Designing a nanobody against an ASCH domain-containing protein

The target is an ASCH domain-containing protein, and the sequence used may be just one domain of it.

Target sequence: MKNLQLAVKSEYFDAIKSGEKTEEYRLVNDYWWERLVGRDFDRLIITKGYPKRDDESRRIECKYRGYEIKEITHPHFGSEPVEVFSIKVEL

Starting nanobody: QVQLQESGGGLVQPGGSLRLSCAASGSTPSISANGWYRQAPGKQRELVAAITILGTTFYADSVKGRFTISRDNAKNTVYLQMNSLKPEDTAVYYCTALFRSYWRLYWGQGTQVTVSS

The two are predicted to dock like this:
Amino acid sequence: MKNLQLAVKSEYFDAIKSGEKTEEYRLVNDYWWERLVGRDFDRLIITKGYPKRDDESRRIECKYRGYEIKEITHPHFGSEPVEVFSIKVEL
Amino acid sequence: QVQLQESGGGLVQPGGSLRLSCAASGSTPSISANGWYRQAPGKQRELVAAITILGTTFYADSVKGRFTISRDNAKNTVYLQMNSLKPEDTAVYYCTALFRSYWRLYWGQGTQVTVSS
Repeated sequence: MKNLQLAVKSEYFDAIKSGEKTEEYRLVNDYWWERLVGRDFDRLIITKGYPKRDDESRRIECKYRGYEIKEITHPHFGSEPVEVFSIKVEL
Repeated sequence: QVQLQESGGGLVQPGGSLRLSCAASGSTPSISANGWYRQAPGKQRELVAAITILGTTFYADSVKGRFTISRDNAKNTVYLQMNSLKPEDTAVYYCTALFRSYWRLYWGQGTQVTVSS
């Protein structure tokens, strides 16, 4: 069993938990290329920051459904369009 | 079915150049990215270079400044221009494709590159 774990800010965690947010973005760069491309994961684990292992209130687990590569403009990445891995985070 | 066909490998002297090509054929869905990986005897397969359909490129540190990845979208073909070749570049080179609707990586059969005097 292989898990992909992503730490996110509180507001993004809450939005994923509520179903409002269905995608999580990471920049297309060498770091994320090596971690995502050509890798199979069974589960996706989303954490609110970096909680202790026994803090289930800051942890969501769901089936890993992969990603796509797309261009976005998002305040988190500045004002210019950037290319991202859009990881599916639907619970 | 999608087929990836590499060509352009061979024997070359140190300091020389080769251009690898990889054509996709068959019923090809939309491609999100292409890559070149290599595997030398006794070593793990490693990423050499990658390019997304939007043109973002990445290179292994060991090849930066010497290798260039590019795509010809009209021919559905990806290239690896390899300059200033060194004996440590000797490996089987594999092209890969990542499709938009399917996030698993497709692999070619590989082409041998040998850099020797």

The site on the target spans helix residues D30, W33 and E34, loop residues V28, N29, V37 and G38, and strand residues Y67 to E71 and E83. Nanobody positions are numbered sequentially, not by an antibody scheme.

At the start, binder A33, Y37, L47, A50 and F58 surround target W33. The binder's CDR2 loop meets target E71 and E83, while its CDR3 lies along target Y64 to Y67 and reaches V37, G38 and D40.

All structures here, and all verdicts on whether binding rises, falls or holds, come from computation rather than measurement. Each round makes substitutions in the template, the best nanobody so far, and is compared with it.

Round 1. What does N34->Q/L54->V/T56->D do? Result: It scores below the template and is dropped. The shorter V54 no longer reaches target E71, and Q34 has no steady contact. D56 replaces a hydrogen bond to target E83 with a nearby negative charge, so repulsion is a plausible contributor.

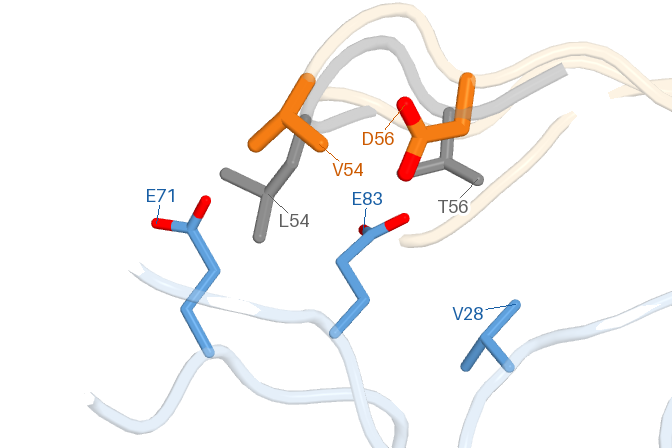
L54->V and T56->D near target E71 and E83, with old side chains gray, new ones orange and target residues blue. In every panel, a dashed line is a polar contact in that particular model; the text follows the consensus of the predictions, so the two can differ.

Round 2. How does T52->V/L54->T/F58->Y fare? Result: It comes out behind in the prediction and is set aside. V52 lacks the hydroxyl that bonded to target E83; T54 supplies such a bond but loses target E71. Y58 hydrogen-bonds to the backbone of target V28 yet leaves D30 and W33. The new bonds apparently do not repay these losses.

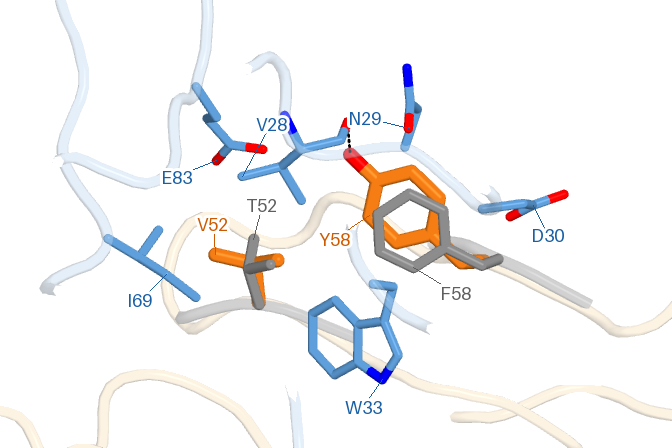
F58->Y and T52->V with target V28, N29, D30, W33 and E83.

Round 3. What follows from F58->I/R104->E? Result: The variant scores above the template and replaces it. The smaller, branched I58 still rests on target N29, D30 and W33, though not V28. E104 gives up a salt bridge to target D40, and binder D61 now sits near the like-charged target D30. These contacts do not explain the gain.

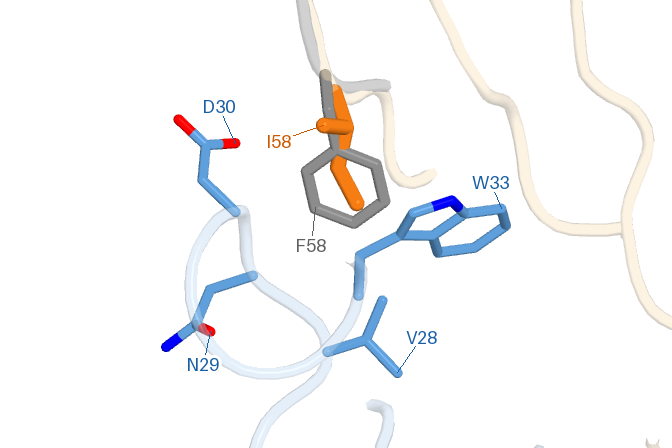
F58->I beside target V28, N29, D30 and W33.

Round 4. What is the effect of L54->R/F99->L? Result: The pair is predicted to be helpful, and both substitutions are carried forward. R54 lies against target E71 and E83 as leucine did, but brings a positive charge that may suit these acids. CDR3 position 99 has no steady contact before or after, though an indirect effect cannot be excluded.

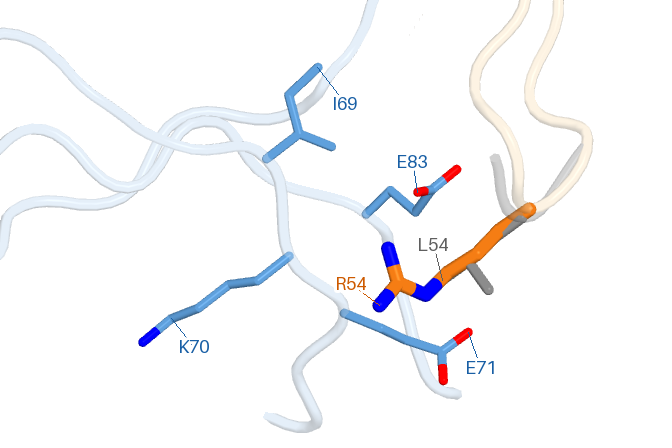
L54->R with target I69, K70, E71 and E83.

Round 5. How does T56->Y/I58->N compare? Result: By the model it is far less likely to bind, and the template stays. No reliable placement emerges, so the new contacts are unknown. Tyrosine may be too bulky to reproduce threonine's hydrogen bond to target E83, and polar asparagine may be a poor cover for target W33.

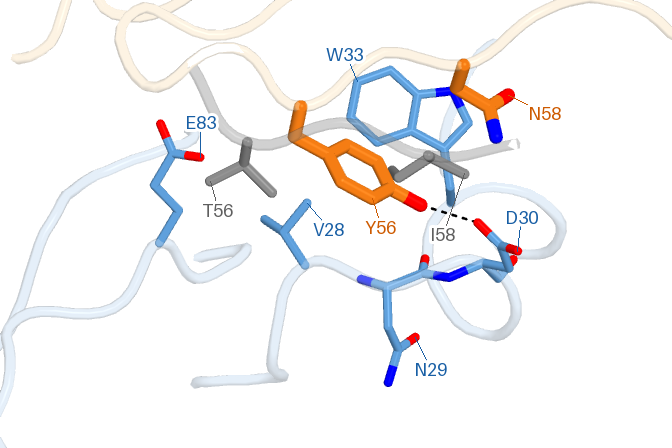
T56->Y and I58->N with target N29, D30, W33 and E83.

Round 6. What happens with A33->G/L98->E/R100->L? Result: It scores far below the template and is discarded, with the binding arrangement left uncertain. Glycine removes the methyl group that touched target W33, and glutamate puts a charge where leucine met the nonpolar target I69. Either could matter; R100 only grazed target E68.

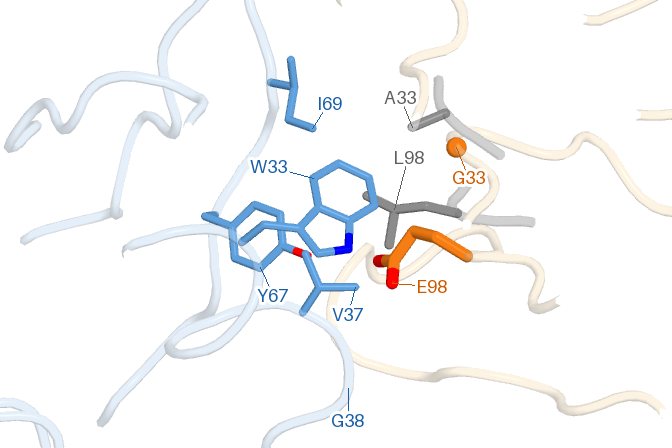
L98->E and A33->G with target W33, V37, Y67 and I69.

Round 7. What comes of A50->M/R54->W? Result: The pair is predicted to destabilize the complex greatly and is not kept. M50 still touches target W33, and W54 adds target I69 and K70 to its contacts. However, binder L47 loses target E34, binder L105 loses target G38, and binder E104 approaches the like-charged target D40. The extra bulk may displace the nanobody.

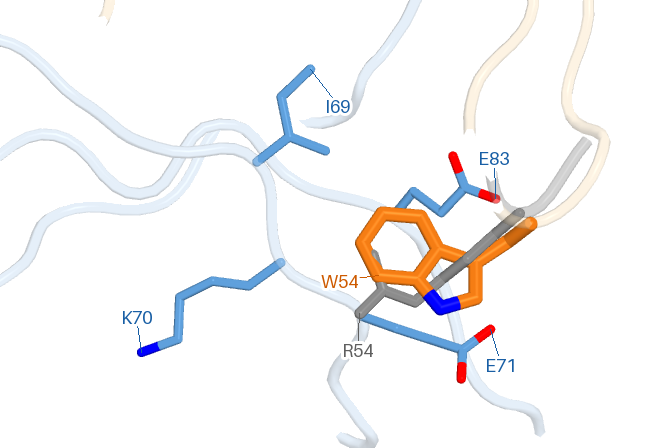
R54->W against target I69, K70, E71 and E83.

Round 8. Where does T52->V/R54->V land? Result: It falls behind in the prediction, leaving the template unchanged. Both valines touch only target E83, so the hydrogen bond from position 52 goes, along with contacts to target I69 and E71. Short nonpolar side chains seem ill suited to this acidic patch. A framework salt bridge, from binder K64 to target D30, also disappears.

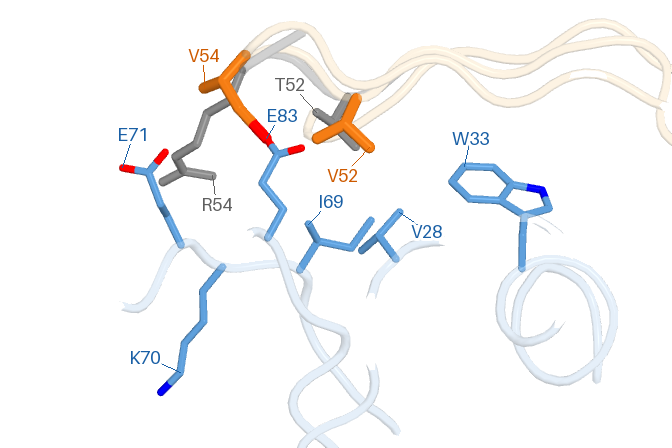
T52->V and R54->V near target I69, E71 and E83.

Round 9. What does N34->F/A50->D/G55->V bring? Result: It is predicted to be very harmful and is dropped. The model finds no dependable way to seat it. D50 could bury a charge against target W33, while F34 and V55 add bulk at positions that only brushed target W33 and E83, respectively.

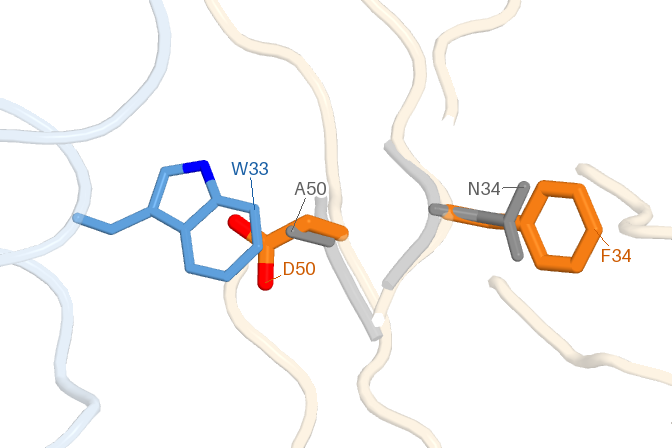
A50->D and N34->F around target W33.

Round 10. How does R100->N/W103->H perform? Result: It is predicted to be harmless but no real gain, so the template stands. H103 loses target Y64 and R65, yet stays on G66 and Y67 and hydrogen-bonds to the backbones of target Y67 and G38. Polar bonds may offset the smaller ring. Position 100 remains marginal, trading a faint touch on target E68 for one on Y67.

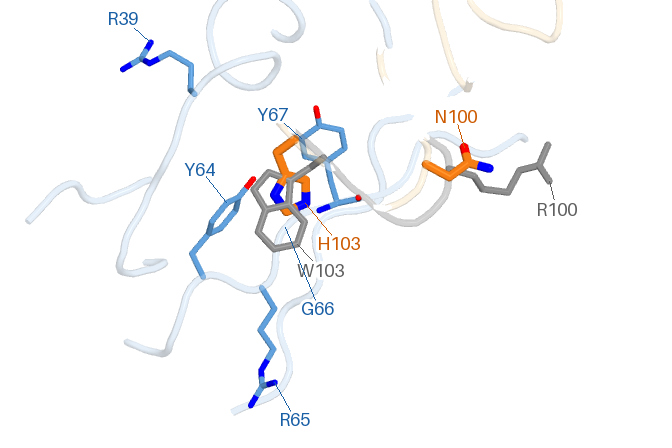
W103->H and R100->N beside target Y64, R65, G66 and Y67.

Round 11. What is the outcome of A33->D/T56->Y? Result: It comes out far behind in the prediction, with no trustworthy structure, and is discarded. Aspartate brings a charge to the ring of target W33, and tyrosine again replaces the threonine bonded to target E83. Both are suspects, since neither is tested alone.

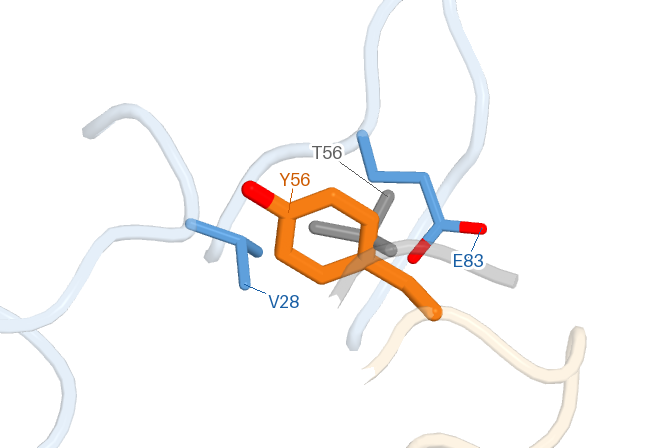
T56->Y near target V28 and E83.

Round 12. How does S32->H/T56->R/L105->S do? Result: It scores far below the template, which is retained. H32 gains a hydrogen bond to the backbone of target I69. But R56, despite its opposite charge, merely rests against target E83 without threonine's hydrogen bond, and S105 lets go of target V37 and G38. Those losses probably outweigh the gain.

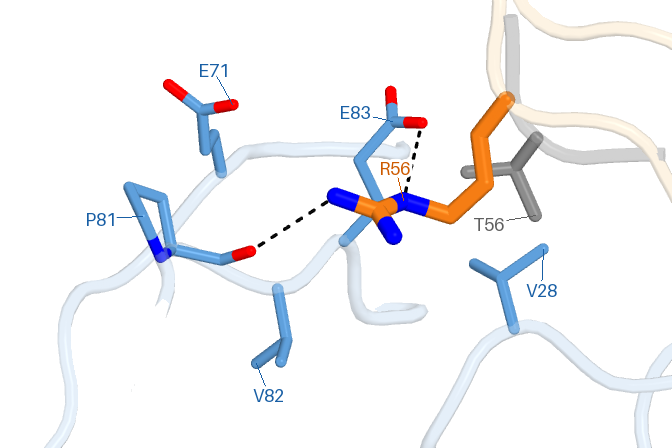
T56->R with target E71, P81, V82 and E83.

Round 13. What results from R54->K/L98->A? Result: Binding is far less likely, by the model, and neither substitution is kept. K54 preserves the charge but touches only target E83, losing E71. A98 appears too short to reach target I69, and the bridge from binder K64 to target D30 is lost. Reach may matter at either substituted position.

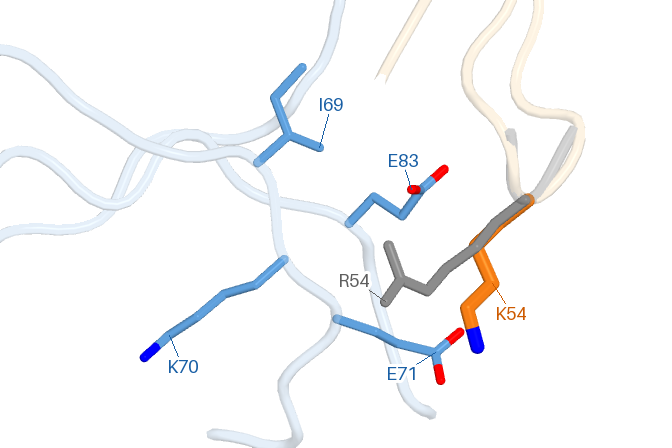
R54->K with target I69, K70, E71 and E83.

Round 14. What does L98->H/R100->L change? Result: It is predicted to destabilize the complex and is set aside. H98 moves from target I69 to W33 and V37, perhaps a poor nonpolar setting for a polar ring. L100 has no lasting contact. Binder W103 also loses target Y64, and binder K64 its bridge to target D30.

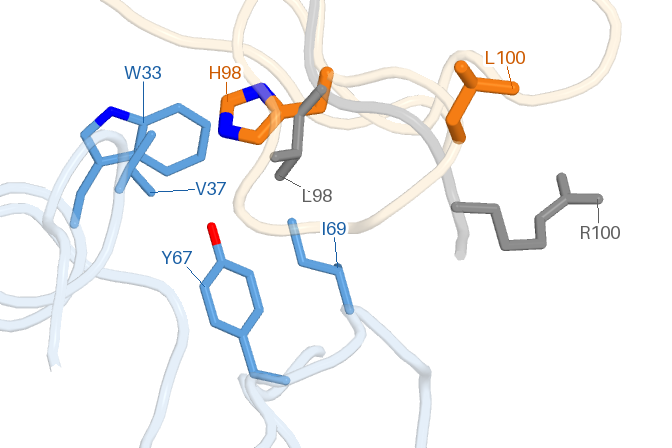
L98->H and R100->L near target W33, V37, Y67 and I69.

Round 15. How does N34->T/L105->E turn out? Result: The pair is predicted to be very harmful, so the template holds. T34 loses a faint contact with target W33. E105 only skims target V37 and G38, where leucine sat snugly. As with serine in round 12, this suggests that the patch prefers a nonpolar partner.

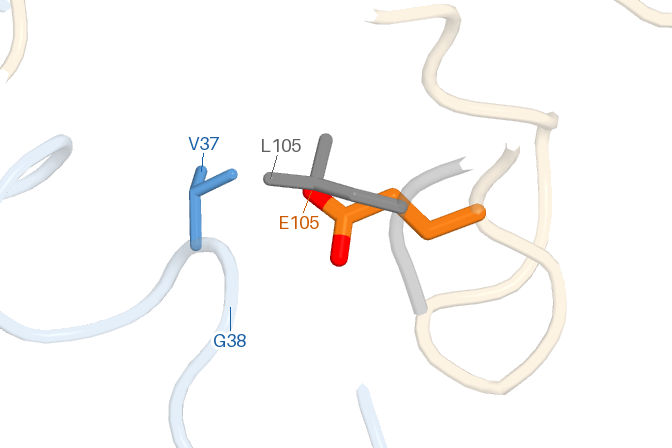
L105->E beside target V37 and G38.

Round 16. What is the effect of P29->S/S32->A/Y102->R? Result: It comes out ahead in the prediction and becomes the template. None of the new residues touches the target steadily, so the benefit may arise from the shapes of CDR1 and CDR3. Binder I58 gains target V28, binder L98 shifts from target I69 to V37, and binder W103 trades target Y64 and R65 for E68.

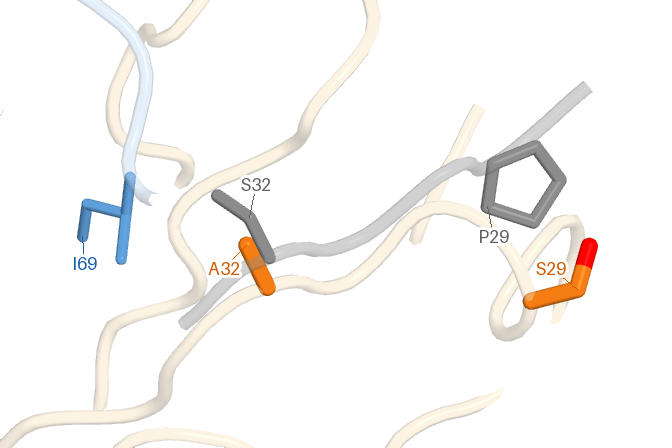
S32->A and P29->S with target I69.

The best design overall is that of round 16, carrying P29->S/S32->A/L54->R/F58->I/F99->L/Y102->R/R104->E. It scores far above the starting nanobody, although its predicted interface is only moderately confident.

Final nanobody: QVQLQESGGGLVQPGGSLRLSCAASGSTSSIAANGWYRQAPGKQRELVAAITIRGTTIYADSVKGRFTISRDNAKNTVYLQMNSLKPEDTAVYYCTALLRSRWELYWGQGTQVTVSS

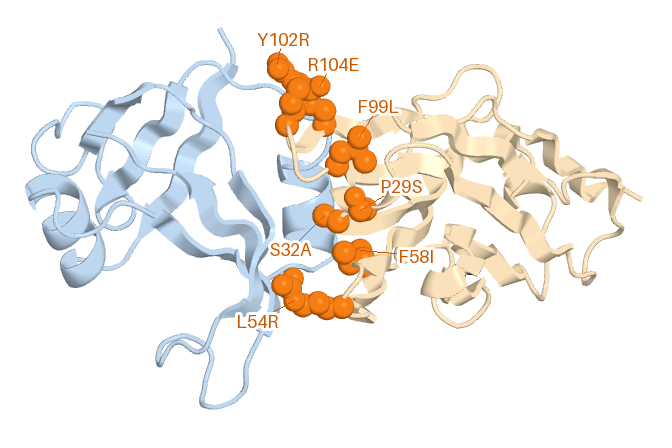
The whole final complex, with the target pale blue, the binder pale orange and side chains that differ from the start as orange spheres.

What does this target want from a binder? Because substitutions come in groups, preferences at single positions are inferences. Around target W33, the predictions favor small, uncharged alanines at binder positions 33 and 50, nonpolar L47 and I58, and a hydrogen bond from Y37. At target E71 and E83, they favor hydrogen-bonding threonines at binder positions 52 and 56, plus the long, positive R54, which forms a salt bridge with E83 in the final model.

At target V37 and G38, the predictions favor binder leucines 98 and 105. Along the strand at target Y67, they favor a ring at binder position 103, with histidine apparently tolerated in place of tryptophan. Binder K64 adds a salt bridge to target D30. They disfavor acids facing target W33 or E83, extra bulk at binder positions 50 and 56, and shortened or polar replacements for the two CDR3 leucines at the interface.